# Reshaping a nanobody against a thiamine pyrophosphate-binding protein

The binder covers a patch of helix, loop and a little strand on a thiamine pyrophosphate-binding protein from Streptosporangium. This surface mixes small and greasy side chains with aromatic and charged ones. The binder is a nanobody, a single antibody domain with three binding loops, CDR1 to CDR3.

Target sequence, possibly one domain of the protein: MDVIAARETERTPVLAEEVFAAGYDFITGVPDSHLAGFLSGLAEHPRAADRYLPGTREDNCVALAAGAYLAGATPLVFMKSAGLGTCVDALTSLALVYRVPLVLMVSWAGHDGRDVPHHNVIGGPAPAVLDALGIPVLRCRLADPAQVAERLRAALRTARSSRIPVAVLCAPEGA

Starting nanobody: DVQLVESGGGLVQPGGSLRLSCAASESISSFFIMAWYRQGPGEQRELVAVILSNGGTIYADSVKGRFTISRDNAKNMVYLLMSNLRPEDTAVYYCNRGSRRPWGQGTQVTVSS

The predicted pose of the binder on its target:
């Protein structure tokens, strides 16, 4: 029991803590079941109390993040890969034209065909969609929170240096 | 826990104006995010406007140019000034610190001729 308790304690807040430690201070996105571990840790994190604003539409979350950046915040936007289709206009006109260094944390649903049919249509081609938009992609696995955290730090540096959006595409646990 | 009480709703004609108020039970000067949300009939609650602790503001596209969020830290108040109201703005409006539960009772805004 002690070993199990220690492992659970070590996992619970790690990614949410690393997100804030990296300097992200405005978090928005559309909740997704593949991100449940991150979102659970975020909900319990004391700094998320008034720094986390979930939305219902991915394109609105991108617009909110762009506005937050212009207001002096360092935003993180999370979504499932199926949501990328709704973000094309927001990403091209708000983020890329104004050169806003947004970081997208994207759960890669359906990358191997093991998800609902709608997710499989959009999820599989996520890297190609991001490439077509000129958005650099860093890959990671949600089963490895330390890797996710490292990718989010690297993505922030890349976004800032290039003044463009950057995506961290996260393979779901069990994919 | 801070308590937030919404007020200022009512019945208004299209094109009219209302100012909603959000009274906080304690100082809001340290709150990073204060926001207004709304929920129309049969709809999900949606974000309307955000004001950050540094004074920055963010608006939903549907209300940009018509609504103004502001805060008065001395009075522990957050306001939503709504102008050029449309029937589509009919909803219960909620104030929140970020998106924390529980939600308040809200204040009803009805735009109808």
């Amino acid at each position: 029991m002690d070993v199990i308790a220690a492992r659970e304690t070590e996992r619970t807040p790690v990614l949410a803590e690393e997100v804030f430690a990296a300097g992200y201070d405005f978090i928005t996105g559309v909740p997704d079941s593949h991100l449940a571990g991150f979102l659970s840790g975020l909900a319990e994190h004391p700094r998320a109390a008034d720094r986390y604003l979930p939305g219902t539409r991915e394109d609105n979350c991108v617009a909110l993040a762009a506005g937050a950046y212009l207001a002096g915040a360092t935003p993180l936007v999370f979504m499932k890969s199926a949501g990328l289709g709704t973000c094309v206009d927001a990403l091209t006109s708000l983020a890329l034209v104004y050169r806003v260094p947004l970081v997208l944390m994207v759960s890669w649903a359906g990358h191997d065909g093991r998800d609902v049919p709608h997710h499989n249509v959009i999820g599989g081609p996520a890297p190609a969609v991001l490439d077509a938009l000129g958005i650099p992609v860093l890959r990671c696995r949600l089963a490895d929170p330390a890797q996710v955290a490292e990718r989010l730090r690297a993505a922030l540096r890349t976004a800032r240096s290039s003044r463009i959006p950057v995506a961290v595409l996260c393979a779901p646990e069990g994919a | 826990d801070v308590q937030l009480v919404e007020s200022g709703g009512g019945l208004v004609q299209p094109g009219g104006s209302l100012r909603l108020s959000c009274a906080a039970s304690e100082s809001i000067s340290s709150f990073f995010i204060m926001a207004w949300y709304r929920q129309g009939p049969g709809e999900q609650r949606e974000l309307v406007a955000v004001i950050l602790s540094n004074g920055g503001t963010i608006y939903a596209d549907s209300v940009k140019g018509r609504f103004t969020i502001s805060r008065d830290n001395a009075k522990n108040m957050v306001y939503l000034l709504m102008s050029n109201l449309r029937p589509e703005d009919t909803a219960v409006y909620y104030c929140n610190r970020g998106s924390r539960r529980p939600w308040g009772q809200g204040t009803q805004v009805t735009v109808s001729s």

Residues are numbered sequentially along each chain, without an antibody numbering scheme. Every structure and binding effect here is computed rather than measured. Each variant is built on the running best and compared with it.

## 1. Serine 99 to phenylalanine

With serine 99 changed to phenylalanine, the predicted affinity of the binder for the target rises. In CDR3, the serine hydrogen-bonds to the backbone of target Tyr52. Phenylalanine bonds there through its own backbone and lays its ring against target Tyr52 and Pro54, which probably explains the gain. This variant becomes the running best.

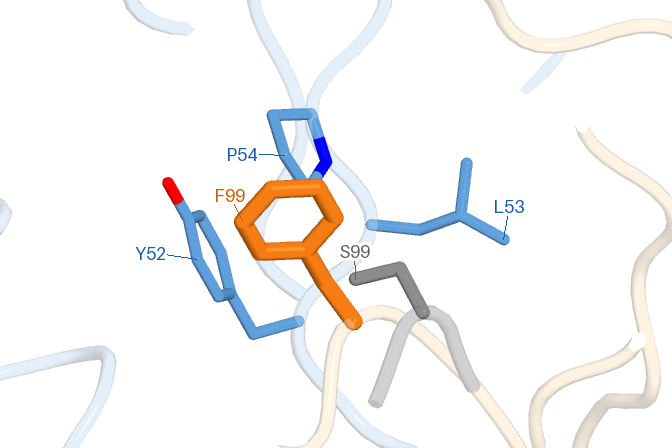
Serine 99 to phenylalanine near target Tyr52, Leu53 and Pro54, with the old side chain gray, the new one orange and the target's residues blue. Here and below, any dashes link polar atoms that lie close in one sampled model; the text follows the consensus of the predictions, so the two can differ.

## 2. Phenylalanine 32 to methionine

The bottom line on phenylalanine 32 to methionine is much poorer predicted binding. In the running best, this CDR1 ring nestles among target Phe26, Arg51, Ala68, Ala71 and Ala73, while its backbone hydrogen-bonds to target Asp50. The variant has no reliable modelled placement, so we can only infer that a flexible chain replaces the ring poorly.

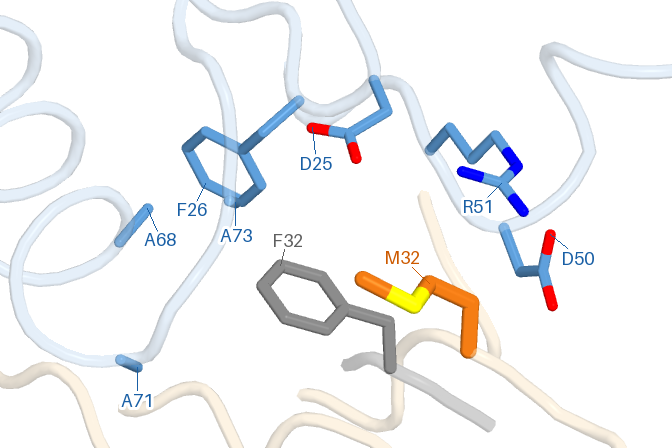
Phenylalanine 32 to methionine, with target Phe26, Asp50, Arg51, Ala68, Ala71 and Ala73.

## 3. Isoleucine 58 to leucine

Consider isoleucine 58 to leucine, which is predicted to improve binding. This CDR2 residue keeps its contact with target Leu64 and now also reaches Ala63. Moving the branch one carbon outward seems to fit this nonpolar helix face better. Leucine is carried forward.

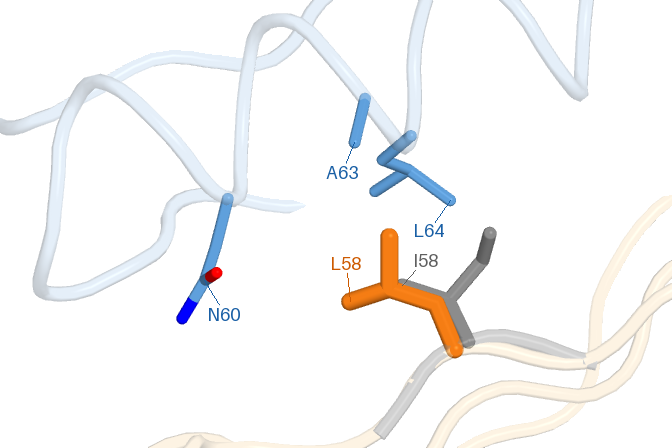
Isoleucine 58 to leucine, with target Asn60, Ala63 and Leu64.

## 4. Phenylalanine 99 to tryptophan

Changing phenylalanine 99 to tryptophan gives a weaker predicted binder than the running best. Its own contacts with target Tyr52 and Pro54 are unchanged. However, binder Arg97 stops touching target Ala49, and binder Arg100 loses its hydrogen bond to the backbone of target His45. The larger ring may displace its CDR3 neighbours, and phenylalanine stays.

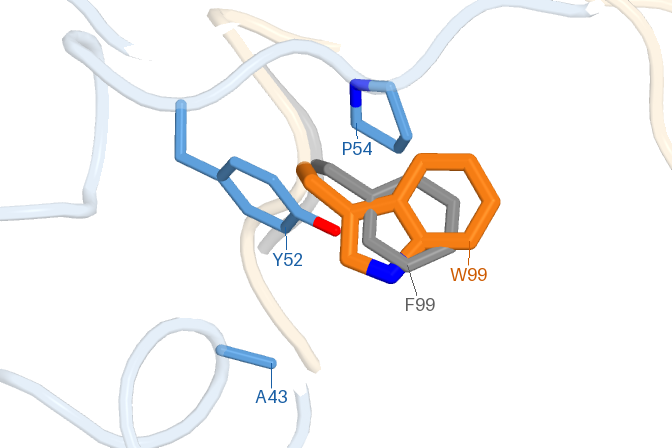
Phenylalanine 99 to tryptophan, with target Ala43, Tyr52 and Pro54.

## 5. Phenylalanine 99 to serine

Returning phenylalanine 99 to serine likely loosens binding, according to the prediction. Serine hydrogen-bonds to the backbone of target Tyr52 and touches Pro54, but the packing against Tyr52 goes. So do binder Val50's contact with target Leu53 and binder Arg100's bond to target His45. The ring again appears useful, now with Leu58 in the binder.

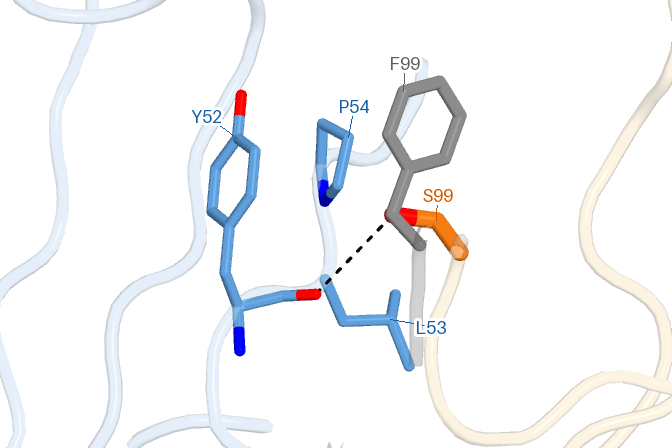
Phenylalanine 99 to serine, with target Tyr52, Leu53 and Pro54.

## 6. Phenylalanine 32 to valine

With the running best as the baseline, phenylalanine 32 to valine sharply lowers predicted affinity. No trustworthy complex emerges. Valine is hydrophobic, but probably too short to span the space between target Phe26, Arg51 and the nearby alanines.

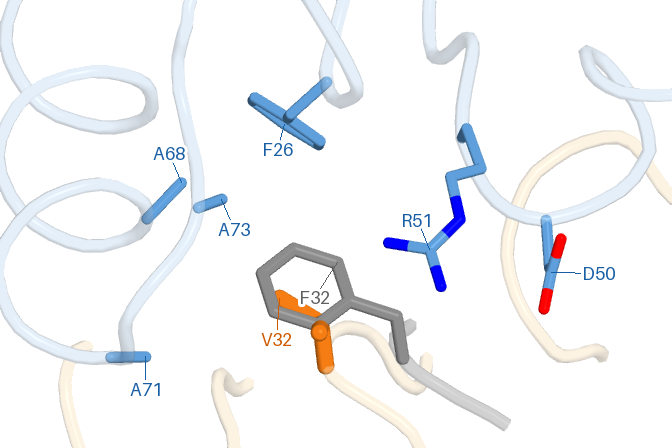
Phenylalanine 32 to valine, with target Phe26, Asp50, Arg51, Ala68, Ala71 and Ala73.

## 7. Phenylalanine 32 to glycine

With phenylalanine 32 changed to glycine, predicted affinity falls steeply, and the binder's position is again uncertain. Glycine could in principle keep the backbone bond to target Asp50, but it has no side chain to replace the ring's packing and may make CDR1 floppier.

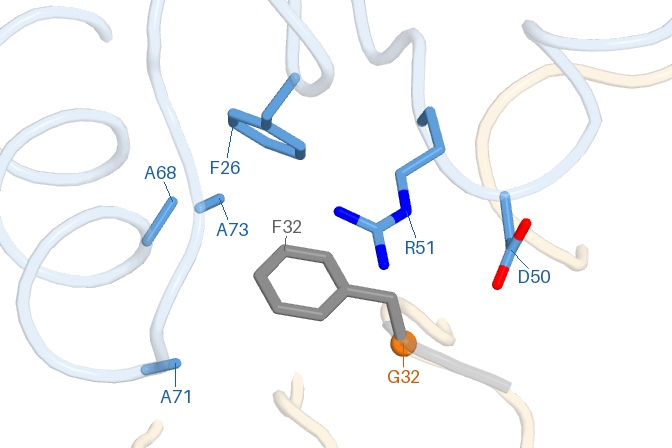
Phenylalanine 32 to glycine, with the variant laid onto the earlier design's pose near target Phe26, Asp50, Arg51, Ala68, Ala71 and Ala73.

## 8. Glycine 98 to methionine

For glycine 98 to methionine, the verdict is far poorer predicted binding. This CDR3 glycine only grazes target Ala49, Tyr52 and Leu53, and the variant cannot be placed with confidence. There may be no room for a side chain, or the loop may need glycine's backbone freedom. Light contact does not guarantee spare space.

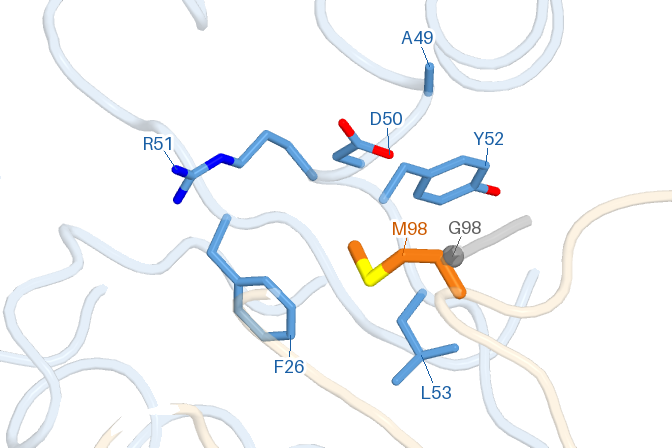
Glycine 98 to methionine, with target Phe26, Ala49, Asp50, Arg51, Tyr52 and Leu53.

## 9. Arginine 97 to leucine

Take arginine 97 to leucine, which is predicted to worsen binding greatly. The CDR3 arginine rests against target Ala49 and forms a salt bridge with Asp50, which uncharged leucine merely brushes. Binder Phe32 and Ile33 also lose their contacts with target Asp50, and binder Arg100 its bond to target His45. The charge pair plausibly steadies both loops.

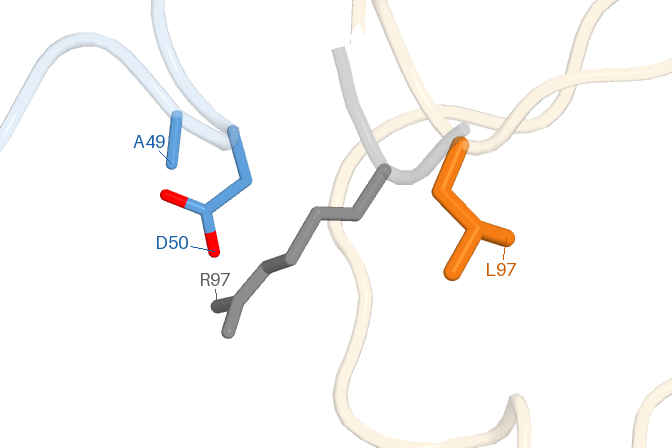
Arginine 97 to leucine, with target Ala49 and Asp50.

## 10. Phenylalanine 32 to tyrosine

Changing phenylalanine 32 to tyrosine yields a much weaker predicted binder than the running best. Tyrosine keeps target Arg51 and the backbone bond to Asp50, but trades Phe26 and the alanines for Asp25. Binder Phe99 also lets go of target Tyr52. The added hydroxyl seems unwelcome in the snug, largely nonpolar recess.

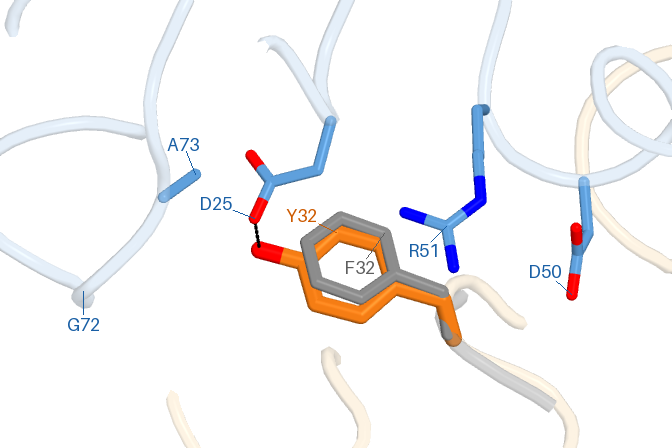
Phenylalanine 32 to tyrosine, with the old binder laid onto the new pose near target Asp25, Asp50, Arg51, Gly72 and Ala73.

## 11. Isoleucine 33 to methionine

Isoleucine 33 to methionine likely tightens binding in the model. This CDR1 isoleucine touches target Phe26, Asp50 and Leu53. Methionine keeps them and adds Arg51 and Tyr52, probably because a longer, unbranched chain can follow the target's loop. This variant becomes the running best.

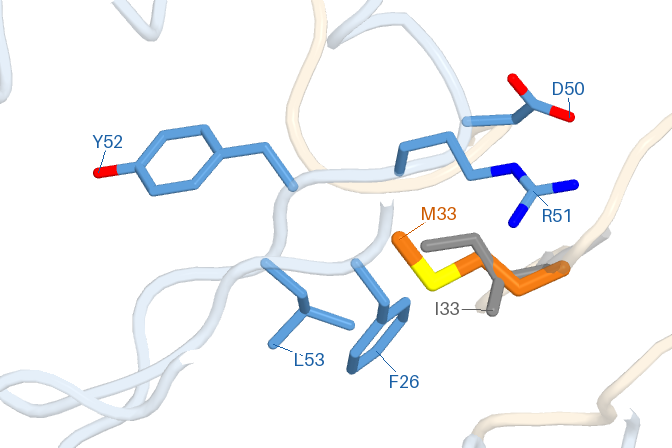
Isoleucine 33 to methionine, with target Phe26, Asp50, Arg51, Tyr52 and Leu53.

## 12. Leucine 52 to valine

Against the running best, leucine 52 to valine lowers computed affinity markedly. The CDR2 leucine lies against target Leu64 and Gly67, while the variant finds no dependable binding position. A helix glycine leaves a hollow for a partner to fill, and valine may fall short of it.

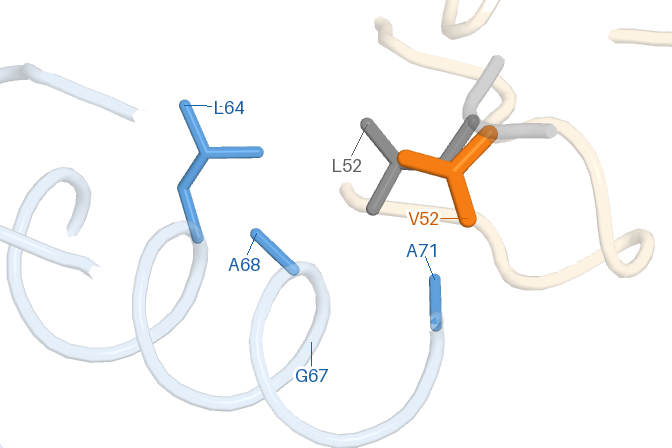
Leucine 52 to valine, with target Leu64, Gly67, Ala68 and Ala71.

## 13. Phenylalanine 99 to leucine

With phenylalanine 99 changed to leucine, predicted affinity drops a long way. In the current model the phenylalanine touches target Pro54. Leucine does too, and adds a backbone hydrogen bond with Ala49. Yet binder Phe32 loses its bond to target Asp50, and binder Met33 leaves target Arg51 and Tyr52. The binder may be reseated, though the contacts do not explain why leucine costs more than serine did.

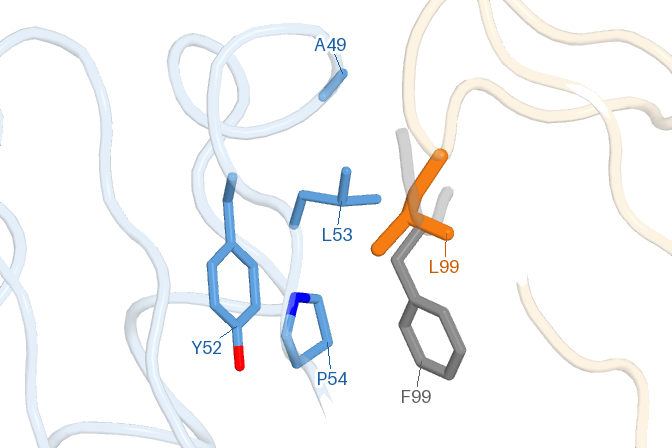
Phenylalanine 99 to leucine, with target Ala49, Tyr52, Leu53 and Pro54.

## 14. Methionine 33 to histidine

The bottom line on methionine 33 to histidine is much poorer expected binding. Histidine gains a hydrogen bond to the backbone of target Asp50 and still touches Asp50 and Leu53, but gives up Phe26, Arg51 and Tyr52. Binder Arg100 also loses target His45 and Ala49. The new polar bond apparently cannot repay the lost packing.

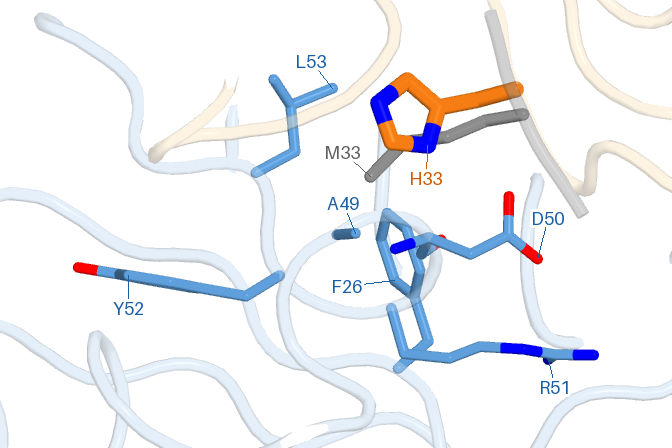
Methionine 33 to histidine, with target Phe26, Ala49, Asp50, Arg51, Tyr52 and Leu53.

## 15. Phenylalanine 32 to tyrosine, beside methionine 33

Consider phenylalanine 32 to tyrosine with Met33 now in the binder, which again worsens predicted binding greatly. The ring leaves target Phe26 and the alanines and lies against Asp25, Asp50 and Arg51. Some contacts shift along the target helix, and binder Met33 loses target Tyr52. The new neighbour does not rescue tyrosine.

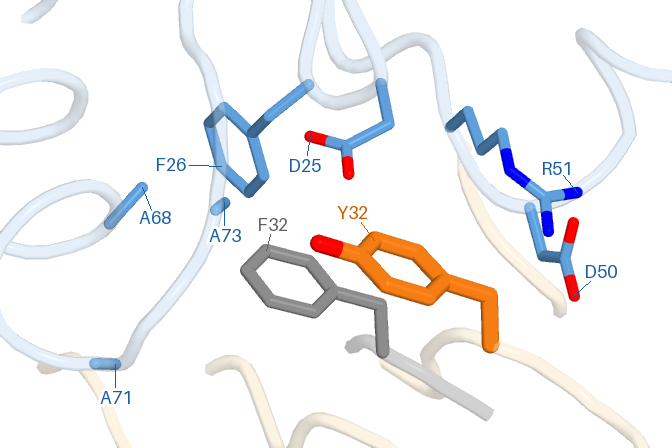
Phenylalanine 32 to tyrosine, with target Asp25, Phe26, Asp50, Arg51, Ala68, Ala71 and Ala73.

## 16. Arginine 100 to tyrosine

The binder with arginine 100 changed to tyrosine is predicted to be far weaker than the running best. This CDR3 arginine hydrogen-bonds to the backbone of target His45 and leans on Ala49. Tyrosine loses the bond and hardly reaches Ala49. Binder Asp61 also ends up near target Asp59, and these like charges may add to the cost.

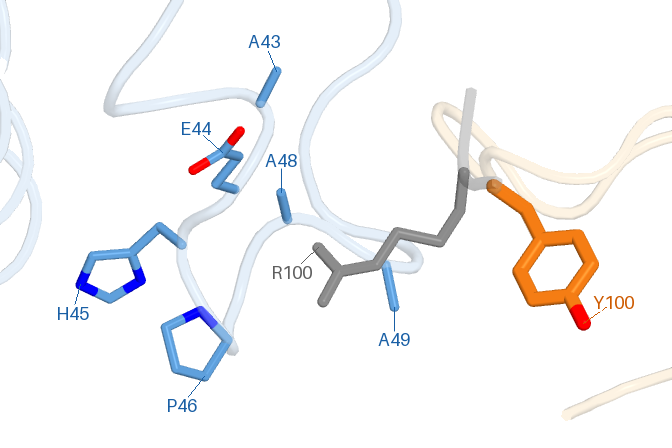
Arginine 100 to tyrosine, with target Ala43, Glu44, His45, Pro46, Ala48 and Ala49.

## 17. Phenylalanine 32 to tryptophan

Phenylalanine 32 to tryptophan likely loosens binding a great deal, as computed. No convincing bound arrangement appears. The double ring is presumably too large for the recess beside target Phe26, so aromatic character alone seems insufficient.

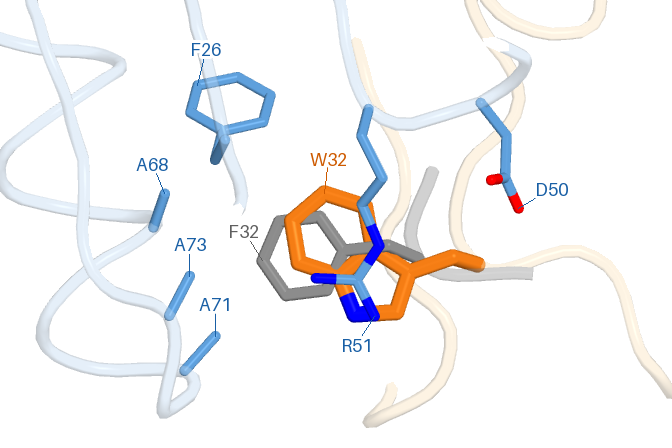
Phenylalanine 32 to tryptophan, with target Phe26, Asp50, Arg51, Ala68, Ala71 and Ala73.

## 18. Leucine 52 to tyrosine

With the running best as the baseline, leucine 52 to tyrosine raises predicted affinity. Leucine touches target Leu64 and Gly67. Tyrosine spreads across Gly67, Ala68, Ala71 and Phe26 and hydrogen-bonds to the backbone of Leu64. The helix's small residues probably leave room for a flat ring, and here a polar partner is within reach. Tyrosine is kept.

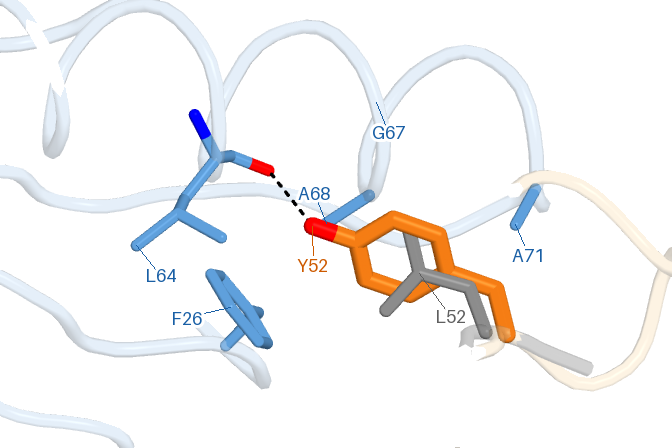
Leucine 52 to tyrosine, with target Phe26, Leu64, Gly67, Ala68 and Ala71.

## The best design

The best design carries serine 99 to phenylalanine, isoleucine 58 to leucine, isoleucine 33 to methionine and leucine 52 to tyrosine. It is predicted to bind far better than the starting nanobody, with a confidently modelled interface.

Final sequence: DVQLVESGGGLVQPGGSLRLSCAASESISSFFMMAWYRQGPGEQRELVAVIYSNGGTLYADSVKGRFTISRDNAKNMVYLLMSNLRPEDTAVYYCNRGFRRPWGQGTQVTVSS

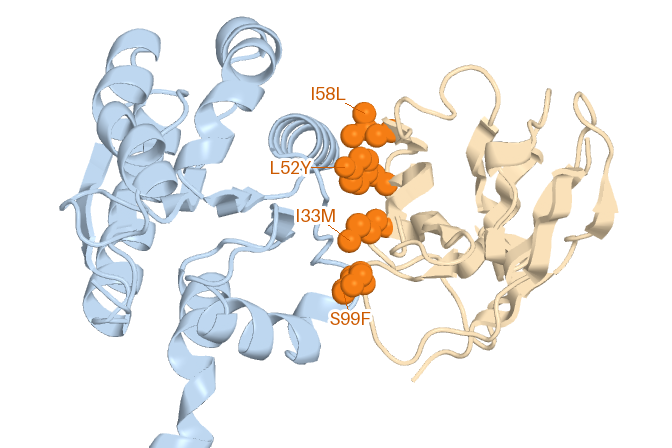
The whole final complex, with the target pale blue, the binder pale orange and the side chains that differ from the start as orange spheres.

## What this target wants

Around target Phe26, the predictions favor close nonpolar packing from CDR1. Binder position 32 prefers phenylalanine over every replacement tried, whether smaller, more flexible, larger or more polar. Position 33 favors methionine, which lies along the target's loop from Asp50 to Leu53.

On the target helix from Ala63 to Ala71, they favor tyrosine at binder position 52 and leucine at 58. Binder Leu47 and Val50 also cover target Leu53 and Leu64, though neither is varied here.

In CDR3, they favor Arg97 to pair with target Asp50, glycine at 98, phenylalanine at 99 against target Tyr52 and Pro54, and Arg100 to reach the backbone of target His45.

The predictions argue against removing those arginines, adding bulk at binder position 98, shortening 52, or trading broad packing for a hydrogen bond at 33.